Scientist: The target is a DUF427 domain-containing protein: MSDTTAERTHSVTTEPAVHRVRVLAGDQVLADSTRAVVLHETNHADRYYLPREDVNWDLLQETSSASHCPVKGDADDYWSLKSDPDTDVAWSYPTPFDYLQSIAGHVAFYSERVQVDAAELLPR

The starting antibody Fv is: VH: QVQLVQSGAEVKKPGSSVKVSCKASGYTFNAYAISWVRQAPGQGLEWIGGIFPLLDNANYNAKFQGRVTITVDKSTTTAYMELSSLRSEDTAVYFCARVELPPDDSYIDVWGQGTTVTVSS VL: DIQMTQSPSSLSASVGDRVTITCKASQSISYYVAWYQQKPGKAPKFLIYAGYFLASGVPDRFSGSGSGTDFTLTISSLQPEDFATYFCQQSYSSLYTFGQGTKLEIK

How does it sit?

Colleague: The structures and outcomes here are all computed predictions about the interface, not measurements. With each chain numbered sequentially, heavy-chain P103 rests on target Y78 and W91, while heavy-chain D104 pairs with target R47 and K72. Heavy-chain CDR-H2 covers target E112 and R113, and light-chain tyrosines reach target E41, H44 and H68 through V71.

Scientist: What does heavy-chain L54I+P102K do? L54 lies against target R113, and P102 grazes target Y110.

Colleague: The pair is predicted to be helpful and gives the new incumbent. I54 keeps its contact, K102 only brushes the target, and heavy-chain L55 gains packing on target E112. Neither substitution can be credited alone.

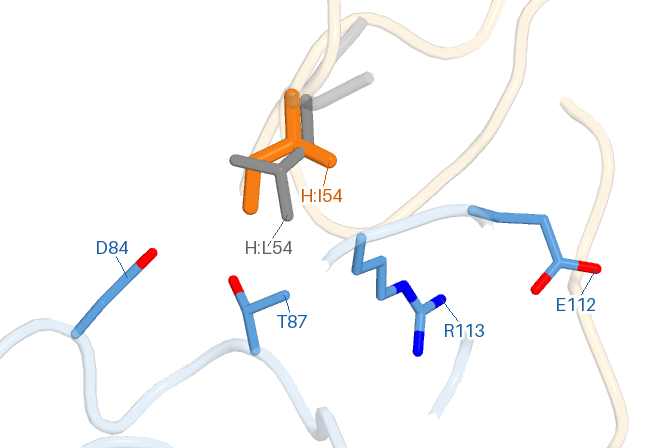
Heavy-chain L54I, old side chain gray and new orange, with target D84, T87, E112 and R113 in blue. Throughout, dashed lines are the polar contacts of just the one model drawn; a bond that most other predictions lack is treated as absent in the text.

Scientist: And heavy-chain L55F+S106Y? L55 covers target E112, R113 and V114, while S106 has no stable contact.

Colleague: The modelled interaction is about unchanged, so the incumbent stays. Both new rings pack on E112, and Y106 hydrogen-bonds to it, perhaps offsetting leucine's lost contacts.

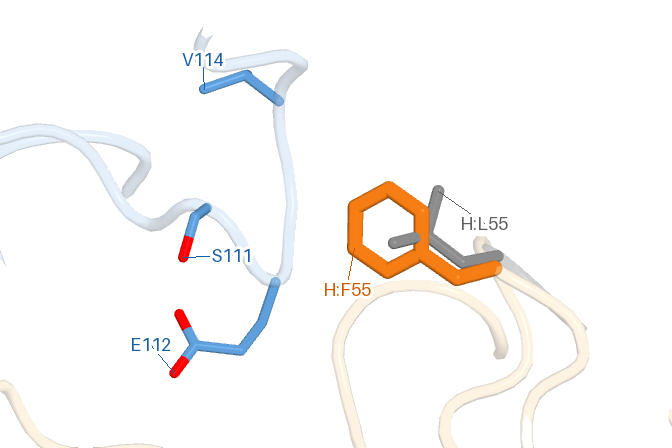
Heavy-chain L55F with target S111, E112 and V114.

Scientist: Heavy-chain A31 touches target T87, and its backbone hydrogen-bonds to target R113. What about A31S?

Colleague: It is predicted to be harmless but is not kept. Serine retains the backbone bond and adds a hydrogen bond to T87, without evident benefit.

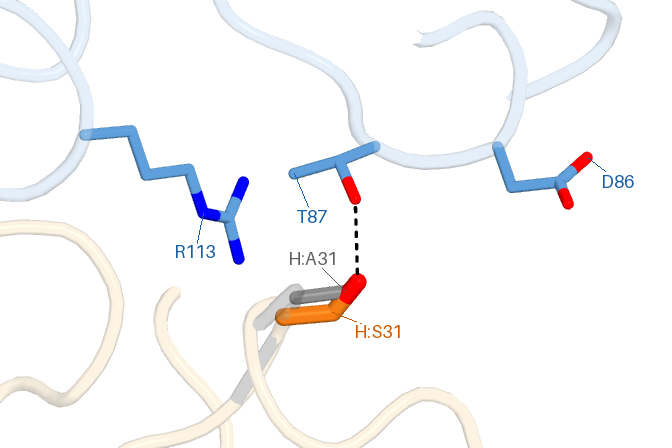
Heavy-chain A31S with target D86, T87 and R113.

Scientist: What of light-chain Y32R+S93I? Y32 hydrogen-bonds to target E41 and leans on H44; S93 skims target N43.

Colleague: The modelled interaction gets stronger, and both carry forward. I93 settles against N43, while R32 only grazes H44. The added packing may contribute, but the contacts explain little.

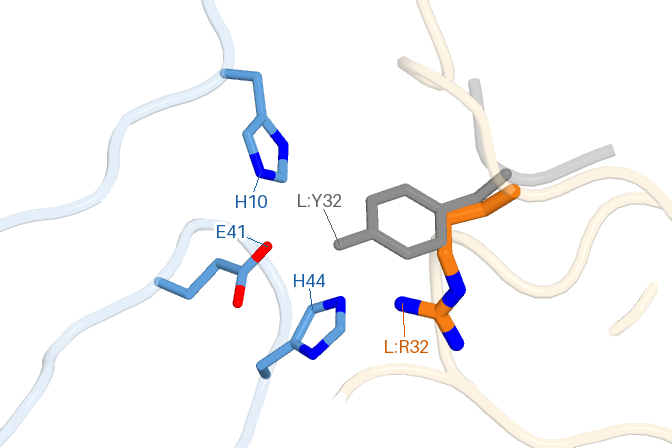
Light-chain Y32R with target H10, E41 and H44.

Scientist: This round brings heavy-chain D105Y + light-chain R32K. Both old residues just brush target H44.

Colleague: Together they are predicted to be helpful and enter the incumbent. Y105 hydrogen-bonds to the target H68 backbone, while K32 forms a salt bridge with target E41 and a hydrogen bond with H44. Either could account for the gain.

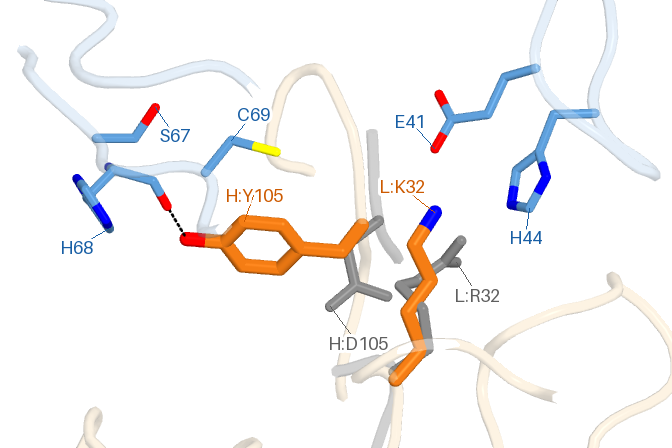
Light-chain R32K and heavy-chain D105Y with target E41, H44 and H68.

Scientist: And light-chain K32R alone, replacing that partner of target E41 and H44?

Colleague: The modelled interaction strengthens, so arginine is kept. It retains the salt bridge, packs against both residues and hydrogen-bonds to the target T42 backbone, despite the like charge of target K72 nearby. Its broad guanidinium group probably reaches more partners. This design differs from round four's only by heavy-chain D105Y, so that substitution is also predicted to help.

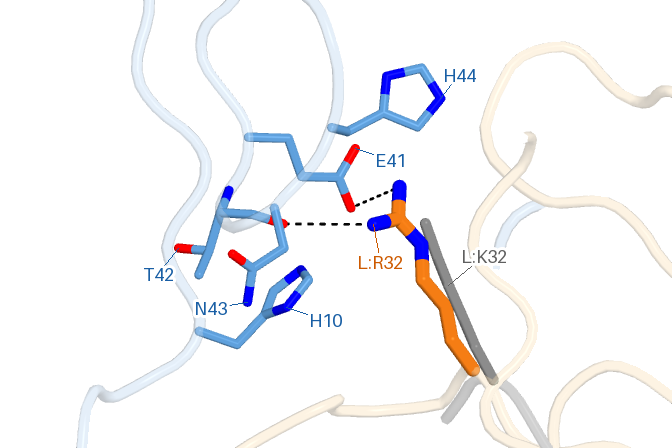
Light-chain K32R with target E41, T42 and H44.

Scientist: How about heavy-chain K102F + light-chain S30G? K102 skims target R47, S67 and Y110; S30 rests on target H10.

Colleague: They are predicted to be harmless, and the incumbent stands. F102 packs against S67 while G30 nearly loses H10, possibly an even trade.

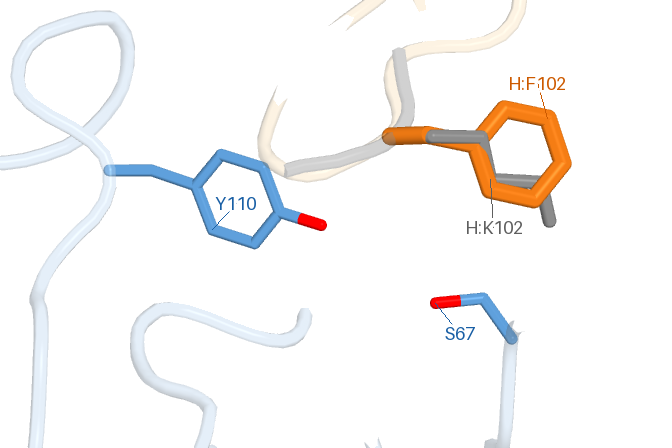
Heavy-chain K102F with target S67 and Y110.

Scientist: What does light-chain R32Y do, given arginine's contacts with target E41, T42 and H44?

Colleague: The modelled interaction gets weaker, so R32 stays. Tyrosine hydrogen-bonds to E41 and H44 and lies against target H10, but it cannot form the salt bridge, a likely cost.

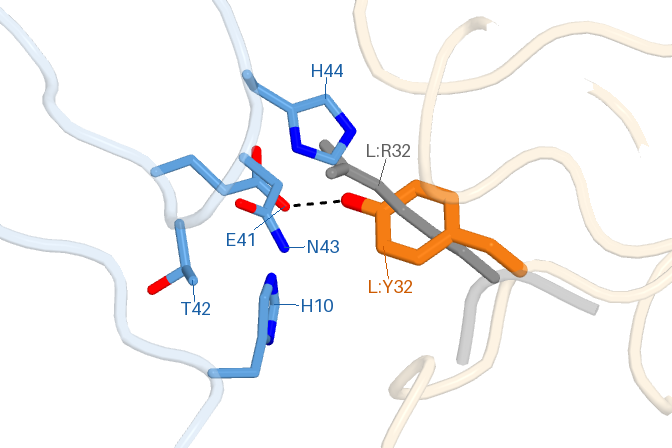
Light-chain R32Y with target H10, E41, T42 and H44.

Scientist: Consider heavy-chain I54W + light-chain A50Y. I54 sits against target R113, and A50 hardly reaches target P70.

Colleague: That is predicted to be very harmful and is dropped. W54 hydrogen-bonds to the R113 backbone and Y50 covers target C69 and P70. However, heavy-chain D104 loses its packing on target K72 and its bond to Y93, and heavy-chain Y105 loses its bond to target H68. The added bulk may displace CDR-H3.

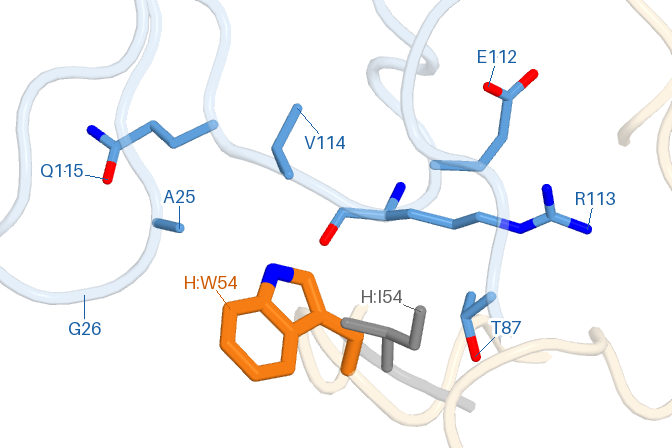
Heavy-chain I54W with target E112, R113 and V114.

Scientist: And heavy-chain L55Y + light-chain S30K? L55 spans target E112 through V114, and S30 meets target H10.

Colleague: The modelled interaction becomes far weaker, and neither is kept. The variant cannot be placed reliably, so contacts offer no explanation.

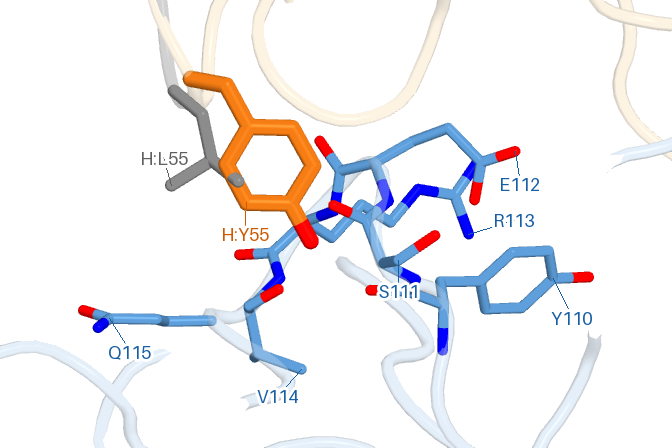
Heavy-chain L55Y, laid onto the incumbent's pose, with target E112, R113 and V114.

Scientist: Light-chain Y52 only grazes target P70. What happens with Y52F?

Colleague: Removing the hydroxyl is predicted to be harmless, though the incumbent keeps tyrosine. Phenylalanine rests on P70, and the hydroxyl seems dispensable.

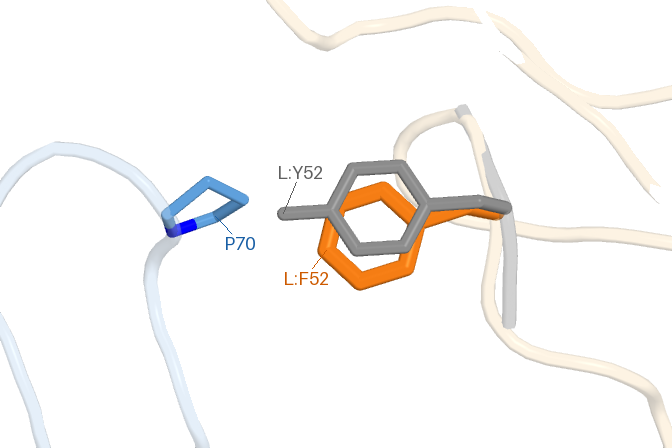
Light-chain Y52F with target P70.

Scientist: What about heavy-chain P103D? The proline nestles against target Y78, W91 and Y110, its backbone hydrogen-bonded to R47.

Colleague: Proline stays, because the modelled interaction gets much weaker. Aspartate pairs with target K72, hydrogen-bonds to Y93 and still touches W91, but gives up R47, Y78 and Y110. This aromatic patch probably prefers a rigid, nonpolar ring to a charge.

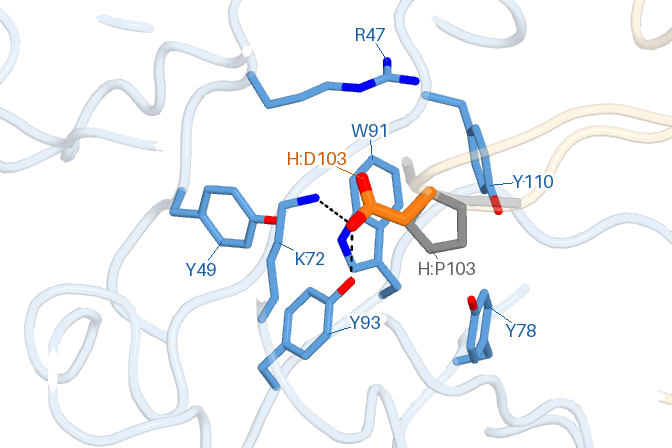
Heavy-chain P103D with target R47, K72, Y78, W91, Y93 and Y110.

Scientist: And light-chain R32K+I93T? R32 engages target E41, T42 and H44, and I93 now also lies on H44.

Colleague: The pair is predicted to be harmful and is set aside. K32 keeps the salt bridge but misses T42, and T93 makes no lasting contact. That fits the earlier preference for arginine, leaving threonine's share uncertain.

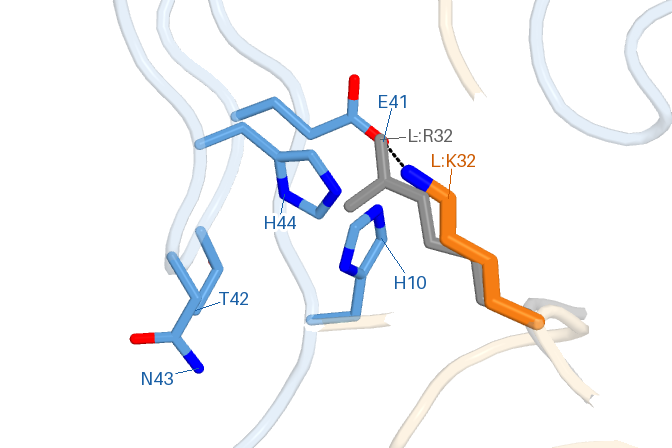
Light-chain R32K with target E41, T42 and H44.

Scientist: Take heavy-chain D104R+Y105H. D104 forms a salt bridge with target K72, hydrogen-bonds to Y93 and touches C69, close to acidic E41. Y105 bonds to the target H68 backbone.

Colleague: This is predicted to be very harmful, and the incumbent holds. No reliable pose emerges. Repulsion between arginine and K72 is plausible, but remains a guess.

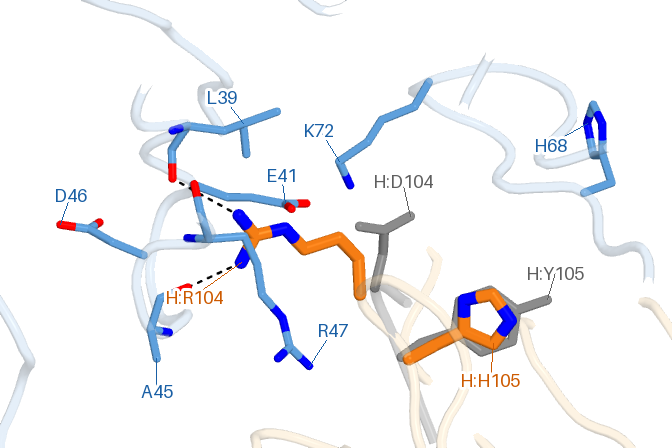
Heavy-chain D104R+Y105H with target E41, R47, H68 and K72.

Scientist: What about heavy-chain D104Y+Y105L, starting from those same contacts?

Colleague: The modelled interaction weakens greatly, so both are discarded. Y104 takes over the bond to target H68 and packs there and on C69, while L105 merely brushes target H44. Losing the links to target K72 and Y93 may be the cost, though the substitutions are not separated.

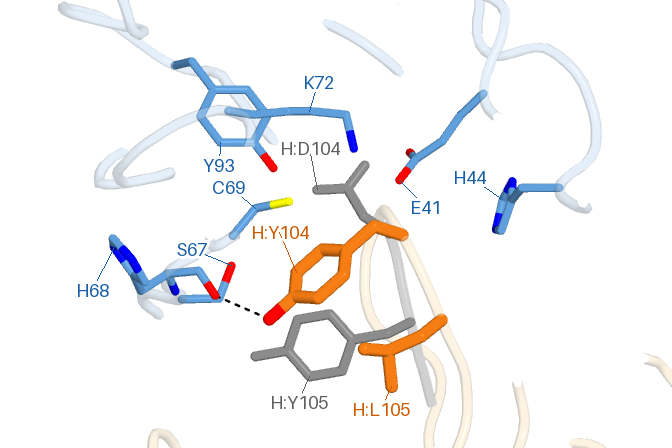
Heavy-chain D104Y+Y105L with target H44, H68, C69, K72 and Y93.

Scientist: And light-chain S28N+I93V? S28 shares a backbone-to-backbone hydrogen bond with target R8 and touches T9 and H10; I93 contacts target H44.

Colleague: They are predicted to be harmful and are not adopted. N28 only packs against R8, and V93 shifts to target N43. The lost backbone bond or the lost H44 packing could be responsible.

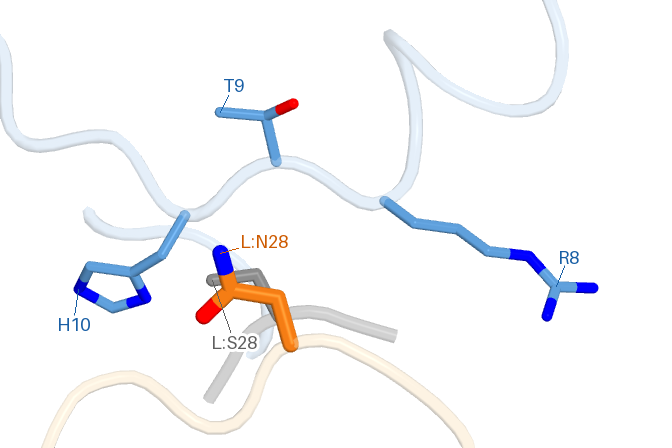
Light-chain S28N with target R8, T9 and H10.

Scientist: Which design is best overall?

Colleague: The incumbent from round six, carrying heavy-chain L54I+P102K+D105Y and light-chain Y32R+S93I. Its modelled interaction is far stronger than the starting design's, and its interface is confidently predicted.

Its sequence is: VH: QVQLVQSGAEVKKPGSSVKVSCKASGYTFNAYAISWVRQAPGQGLEWIGGIFPILDNANYNAKFQGRVTITVDKSTTTAYMELSSLRSEDTAVYFCARVELKPDYSYIDVWGQGTTVTVSS VL: DIQMTQSPSSLSASVGDRVTITCKASQSISYRVAWYQQKPGKAPKFLIYAGYFLASGVPDRFSGSGSGTDFTLTISSLQPEDFATYFCQQSYISLYTFGQGTKLEIK

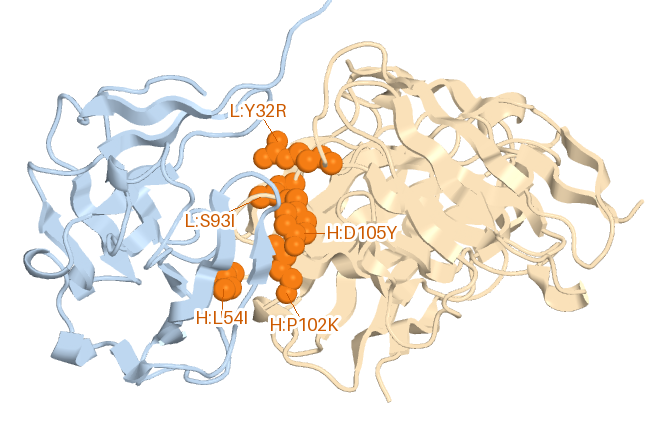
The final complex, target pale blue and binder pale orange, with side chains that differ from the start as orange spheres.

Scientist: What does this target want from a binder?

Colleague: The predictions favor proline at heavy-chain 103 against target Y78, W91 and Y110, tyrosine at heavy-chain 105 reaching the target H68 backbone, and arginine, over lysine or tyrosine, at light-chain 32 beside target E41, T42 and H44.

With less certainty, since the substitutions come in pairs, they favor aspartate at heavy-chain 104 for target K72 and Y93, isoleucine at light-chain 93 on target H44, serine at light-chain 28 along target R8 through H10, and aliphatic side chains at heavy-chain 54 and 55 over target E112 through V114.

They argue against putting a charge on the aromatic patch, replacing heavy-chain D104 and Y105 together, or enlarging side chains as in heavy-chain I54W + light-chain A50Y or heavy-chain L55Y + light-chain S30K. New contacts appear to be a poor trade when CDR-H3 loses the ones it has.